Mutating a nanobody against a bacterial HPr domain

A methionine on a helix was the centerpiece of this site, with several nanobody side chains gathered around it in the starting model. It belonged to the target, a bacterial HPr domain-containing protein.

Target sequence: MGAVSKDVTIVNKRGLHARASAKFVGTVAEMDGCRVTVTKDGTCAGGGSILGLMMLGAAKGDTVTLSCEGEAQEARLAELVELVETGFGEE

Starting nanobody: QLQLVESGGGLVQAGGSMRLSCAASGSISGYIVGWHRQAPGKQRELVAAIIDDIAGYDDSVKGRFTISRDNTKNTVYLQMNSLKVEDTAVYYCARIAIVDGKSHYYWGQGTQVTVSS

Computed backbone of the complex, before any changes:
Amino acid sequence: MGAVSKDVTIVNKRGLHARASAKFVGTVAEMDGCRVTVTKDGTCAGGGSILGLMMLGAAKGDTVTLSCEGEAQEARLAELVELVETGFGEE
Amino acid sequence: QLQLVESGGGLVQAGGSMRLSCAASGSISGYIVGWHRQAPGKQRELVAAIIDDIAGYDDSVKGRFTISRDNTKNTVYLQMNSLKVEDTAVYYCARIAIVDGKSHYYWGQGTQVTVSS
């Protein structure tokens, strides 16, 4: 069983700054048994690390790759894709 | 232009410890500085990051690695304990800057860490 992944474009004004990263990490925290990573421009960070996600520097208009491997990986990837595509609930 | 120089890498046996240093030519106060690593055939991955007194870690190194900083020396450290063969990689430090709404990294040249079994 291999990982599933999808490229998504950052749409919220502030990108993967502190609040957005915290919401992503909070979502990932409920995904036990699934390894989540976020990759931008050849650098990846674990989905459970707020500072790691912020360090990616993903801004509005940037594309990141979300990857999930493990339990319910397809459904969990879809949930994370939706979170990013809806701008983490931000403008 | 900001320069980052990593040091402290080398050969260490599994279970051992090693401390990496990242010396910056300018201030690191208020910036996110991260340690990343890249093993052969793998993508570069963030290991730990720090801003001021707040540190964060990838799950693969939590409890084993500690990131810290010394603003008077403009230096960030990565203390690596309980090293495993899978920790073998070139370790890079980076500082991020936001210019015109875009993120720019300042990368060091890297230091090799080899963990032998």

Every structure and outcome here came from a computer prediction, not a lab measurement. Residues are numbered sequentially along each chain, with no antibody numbering scheme.

That methionine, target M55, initially met binder I32, H36, L46, I96 and Y105. Nearby, target L51 lay against binder A49 and I51, while the binder's framework residues R44 and L46 formed backbone hydrogen bonds with C44 on a target strand. At each step, a script mutated the parent sequence, meaning the best design so far, and the result was compared with that parent.

1. S103R appeared highly detrimental to predicted binding. In the parent, this CDR3 serine rested against target G57 and hydrogen-bonded to its backbone. With arginine, the binder could not be placed reliably. Glycine lets a partner come close to the main chain, which probably suited a small polar residue better than a long charged one.

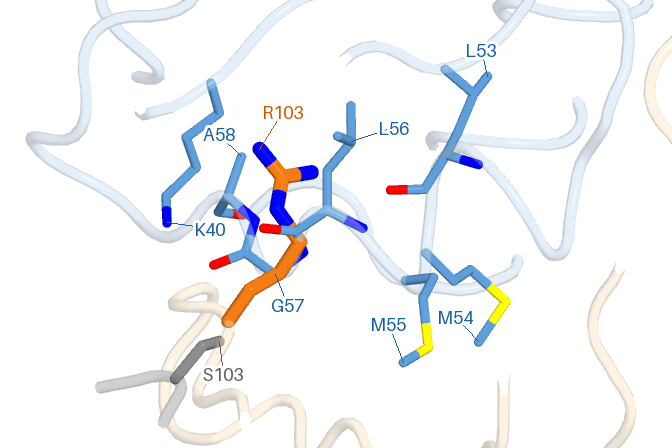
S103R overlaid on the parent's pose near target M55, L56 and G57, with the old side chain gray, the new one orange and target residues blue. Dashes in these pictures mark polar contacts in a single prediction; a bond that most other predictions lack is treated as absent in the text.

2. Following I32W, the target was predicted to be bound far worse than by the parent sequence. The CDR1 isoleucine had nestled against target M54 and M55. Tryptophan gave no dependable model of the complex, perhaps because its rigid rings needed too much room.

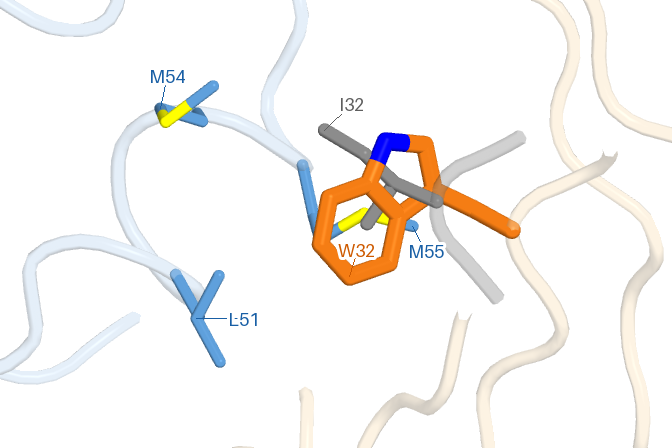
I32W beside target L51, M54 and M55.

3. Y105L in the binder was expected to raise affinity, and it was carried forward. The CDR3 tyrosine had pressed on target M55 and L56 and hydrogen-bonded to their backbone, whereas leucine only grazed them. Binder L46 also lost its packing against target M55, as did binder I51 against target L51. These losses did not explain the gain.

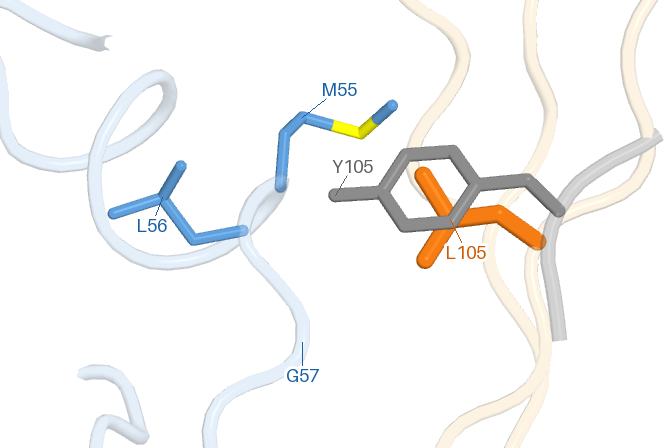
Y105L beside target M55, L56 and G57.

4. V33L appeared detrimental to binding in the model. Both valine and leucine at this CDR1 position made only marginal contact with target M55. Binder I32 gained packing against target L51, but nothing in the contacts accounted for the decline.

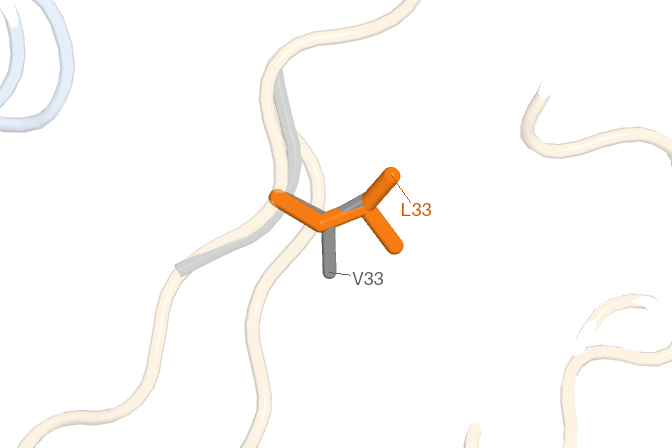
V33L, with no target residue close enough to draw.

5. After I96L, the target was predicted to be bound better, and this variant became the parent sequence. Both side chains lay against target M55 from CDR3, and binder I51 regained its contact with target L51. Leucine branches one carbon farther from the backbone than isoleucine, which may have eased the fit around the methionine.

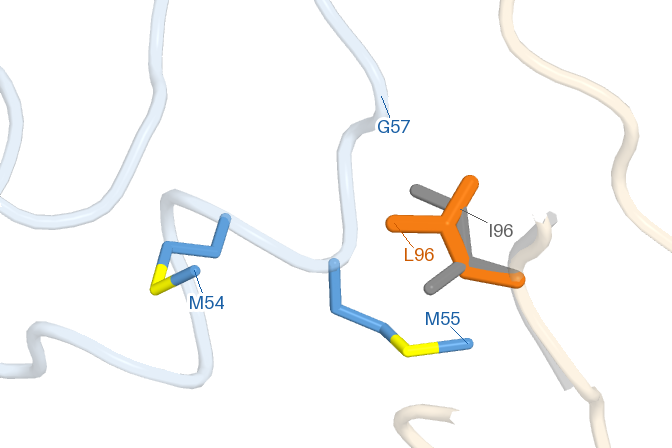
I96L beside target M54, M55 and G57.

6. I32V was expected to lower affinity. The shorter CDR1 side chain kept target M55 but exchanged target M54 for L51. Binder L105 replaced L96 against target M55, and binder S103 lost its hydrogen bond to target G57. Together with the tryptophan result, this suggested a narrow size preference at position 32.

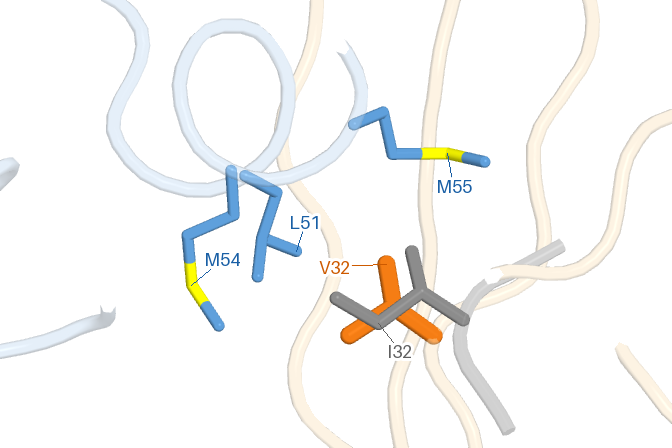
I32V beside target L51, M54 and M55.

7. G56E appeared inconsequential for predicted binding and was not kept. The CDR2 glycine had only brushed target L51. Glutamate lay along target S49, I50 and L51, hydrogen-bonding to the serine and to the backbone of the other two. Binder L96 and L105 gained contacts with target M54 and M55, respectively, but binder S103 lost its bond to target G57. That loss, or the cost of stripping water from a charge, may have offset the additions.

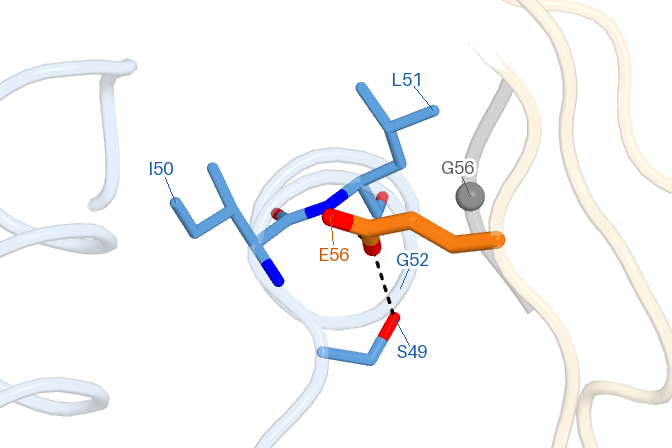
G56E beside target S49, I50, L51 and G52.

8. With G34W, the target was predicted to be bound much more weakly. This CDR1 glycine had been just within reach of target M55, and the tryptophan variant had no trustworthy binding arrangement. The absence of a side chain may have been what left room for the methionine.

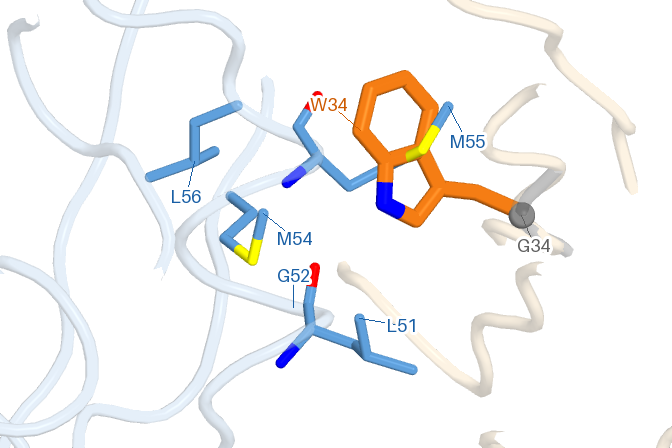
G34W overlaid on the parent's pose near target L51, G52 and M55.

9. S103T was expected to reduce affinity. Threonine still sat against target G57, but the serine's hydrogen bond to that backbone was gone. The extra methyl group may have turned the hydroxyl away. As with arginine, anything larger than serine seemed a poor fit here.

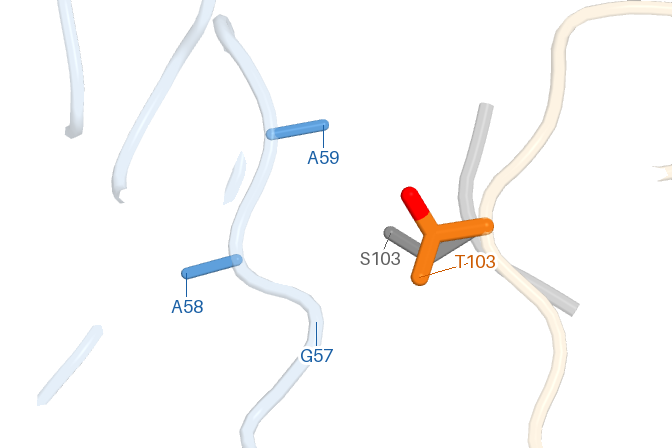
S103T beside target G57, A58 and A59.

10. A49I and R95Y together appeared severely detrimental to modelled binding. Binder A49 in CDR2 had contacted target L51, while R95 in CDR3 had no consistent target partner. The double mutant's placement was uncertain. Crowding at the interface or a disturbed CDR3 could have been responsible, but neither mutation was tested alone.

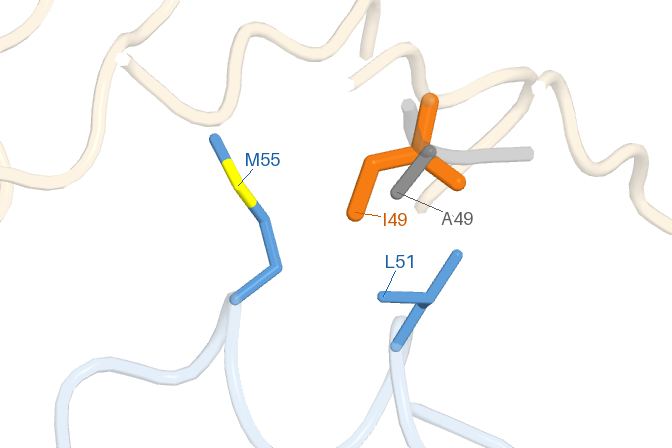
A49I beside target L51 and M55.

11. Following A55I, the target was predicted to be bound less well than by the parent sequence. Alanine and isoleucine both merely skimmed target L51 from CDR2. The added hydrophobic bulk bought no new packing, though the contacts left the penalty unexplained.

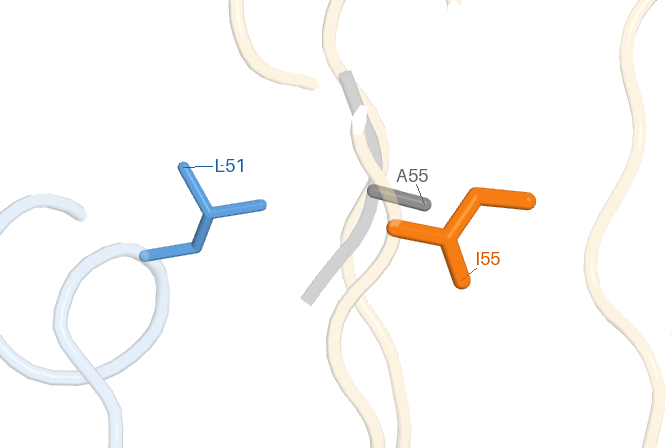
A55I near target L51.

12. I51L and I54L in the binder were together expected to raise affinity, and both joined the parent sequence. In CDR2, binder residue 51 still rested on target L51, and residue 54 still touched it only lightly. A subtle improvement in shape was plausible, but the contacts showed no cause, and neither mutation could be credited separately.

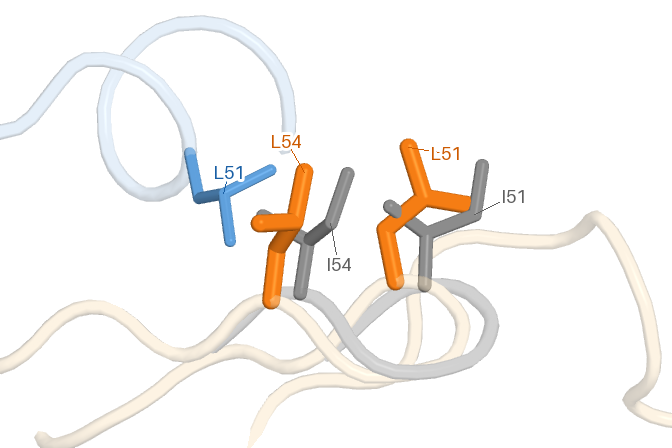
Binder I51L and I54L near target L51.

13. L96V appeared very harmful to predicted binding. In the current parent, binder L96 reached both target M55 and G57. Valine reached only M55, while binder I32 picked up target L51. Like the original isoleucine, valine branches next to the backbone, so leucine's shape and reach probably suited this spot better than either.

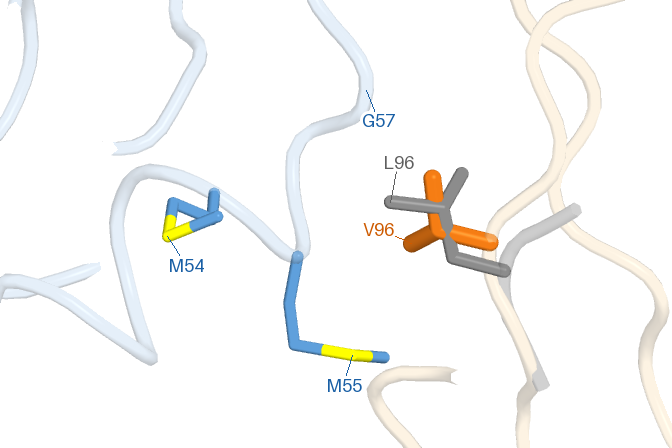
L96V beside target M54, M55 and G57.

14. After A55I and V99I, the target was predicted to be bound worse. Binder residue 55 remained at the fringe of target L51, and residue 99 in CDR3 had no stable target contact before or after. Binder L96 lost its packing against target G57. The result echoed A55I alone, leaving the effect of V99I unknown.

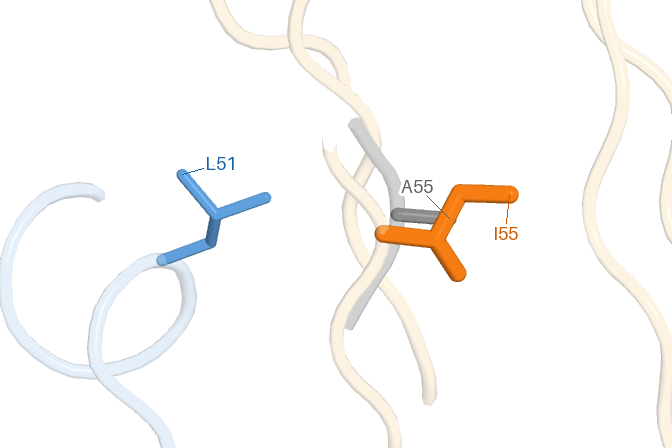
A55I near target L51.

15. I32V, now in the newer parent sequence, was again expected to lower affinity. Valine once more traded target M54 for target L51, and binder L105 gained target M55. Binder L96 lost target M55 and G57, and binder S103 lost its hydrogen bond. The repetition suggested that one methyl group in CDR1 influenced how CDR3 was seated.

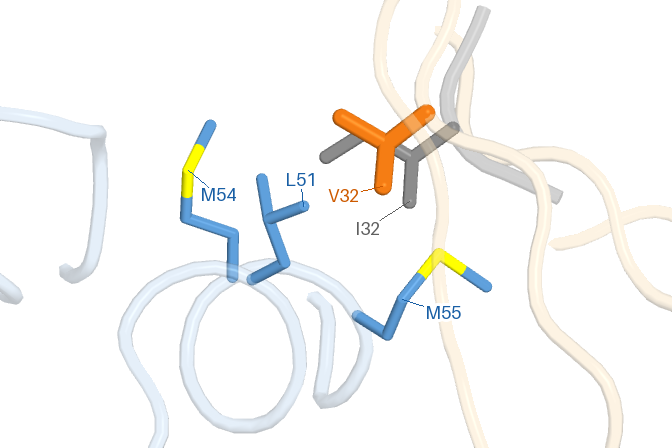
I32V beside target L51, M54 and M55.

16. Y57N appeared to make little difference to computed binding, so the parent sequence stayed. Neither side chain had more than glancing contact with target S49 from CDR2. Binder D58 gained a hydrogen bond to the backbone of target G46, while binder Q43 lost its packing against target C44, possibly an even trade.

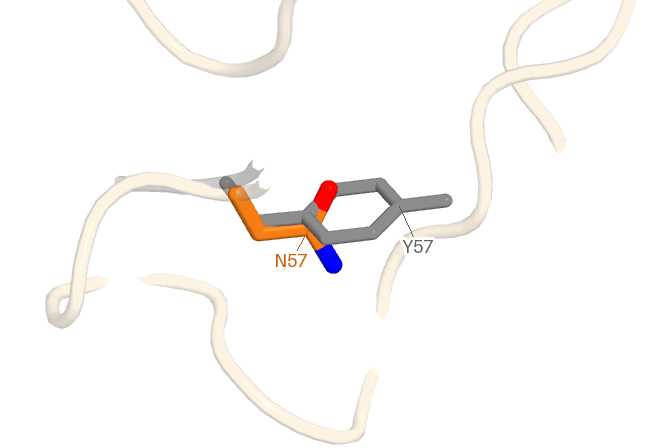
Y57N, with no target residue close enough to draw.

17. Following G56L, the target was predicted to be bound far worse. Glycine had lightly touched target S49 and L51. Leucine settled against that L51, and binder L105 gained target M55. However, binder R44 lost its hydrogen bond to target T43, and binder L46 lost both its backbone bond to target C44 and its packing against A45. Unlike glutamate, which found polar partners here, leucine may have fitted only by shifting the framework away from the strand.

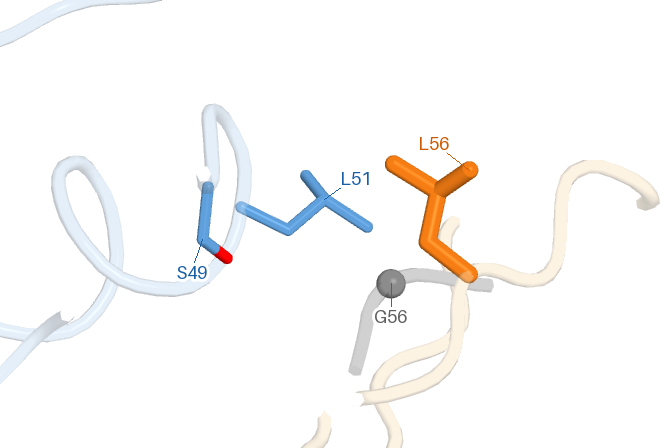
G56L beside target S49 and L51.

The best design was the one from step 12, carrying I51L, I54L, I96L and Y105L. Its predicted binding was far better than that of the starting nanobody, and its interface was modelled with confidence.

Final nanobody: QLQLVESGGGLVQAGGSMRLSCAASGSISGYIVGWHRQAPGKQRELVAAILDDLAGYDDSVKGRFTISRDNTKNTVYLQMNSLKVEDTAVYYCARLAIVDGKSHLYWGQGTQVTVSS

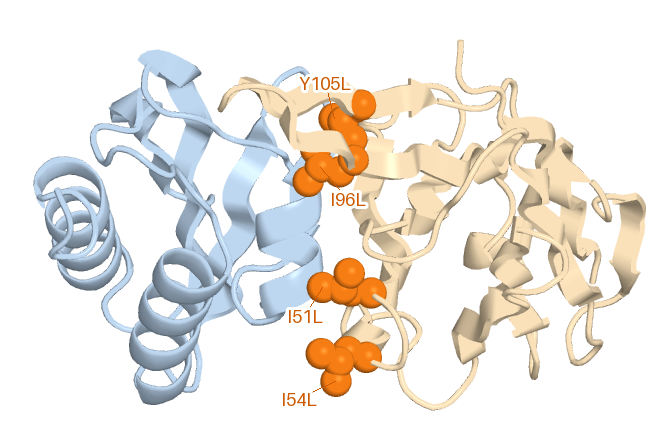
The final complex, with the target pale blue, the binder pale orange and the side chains that differ from the start as orange spheres.

The predictions favored a binder that surrounded target M55 with I32, H36, L46 and L96, and met target L51 with A49 and its own L51. Aliphatic shape mattered: isoleucine did best at binder position 32 and leucine at 96. Leucine was also preferred to tyrosine at 105, and to isoleucine at 51 and 54 as a pair. Polar anchors flanked this hydrophobic center, with a small serine at binder 103 bonding to the backbone of target G57, and binder R44 and L46 pairing with the target strand at C44.

The models argued against tryptophan at binder 32 or 34, shortening 32 or 96 to valine, enlarging 103, and adding hydrophobic bulk at 33, 55 or 56. They also disfavored A49I combined with R95Y. Extra contacts brought no predicted benefit when they came at the expense of either polar anchor.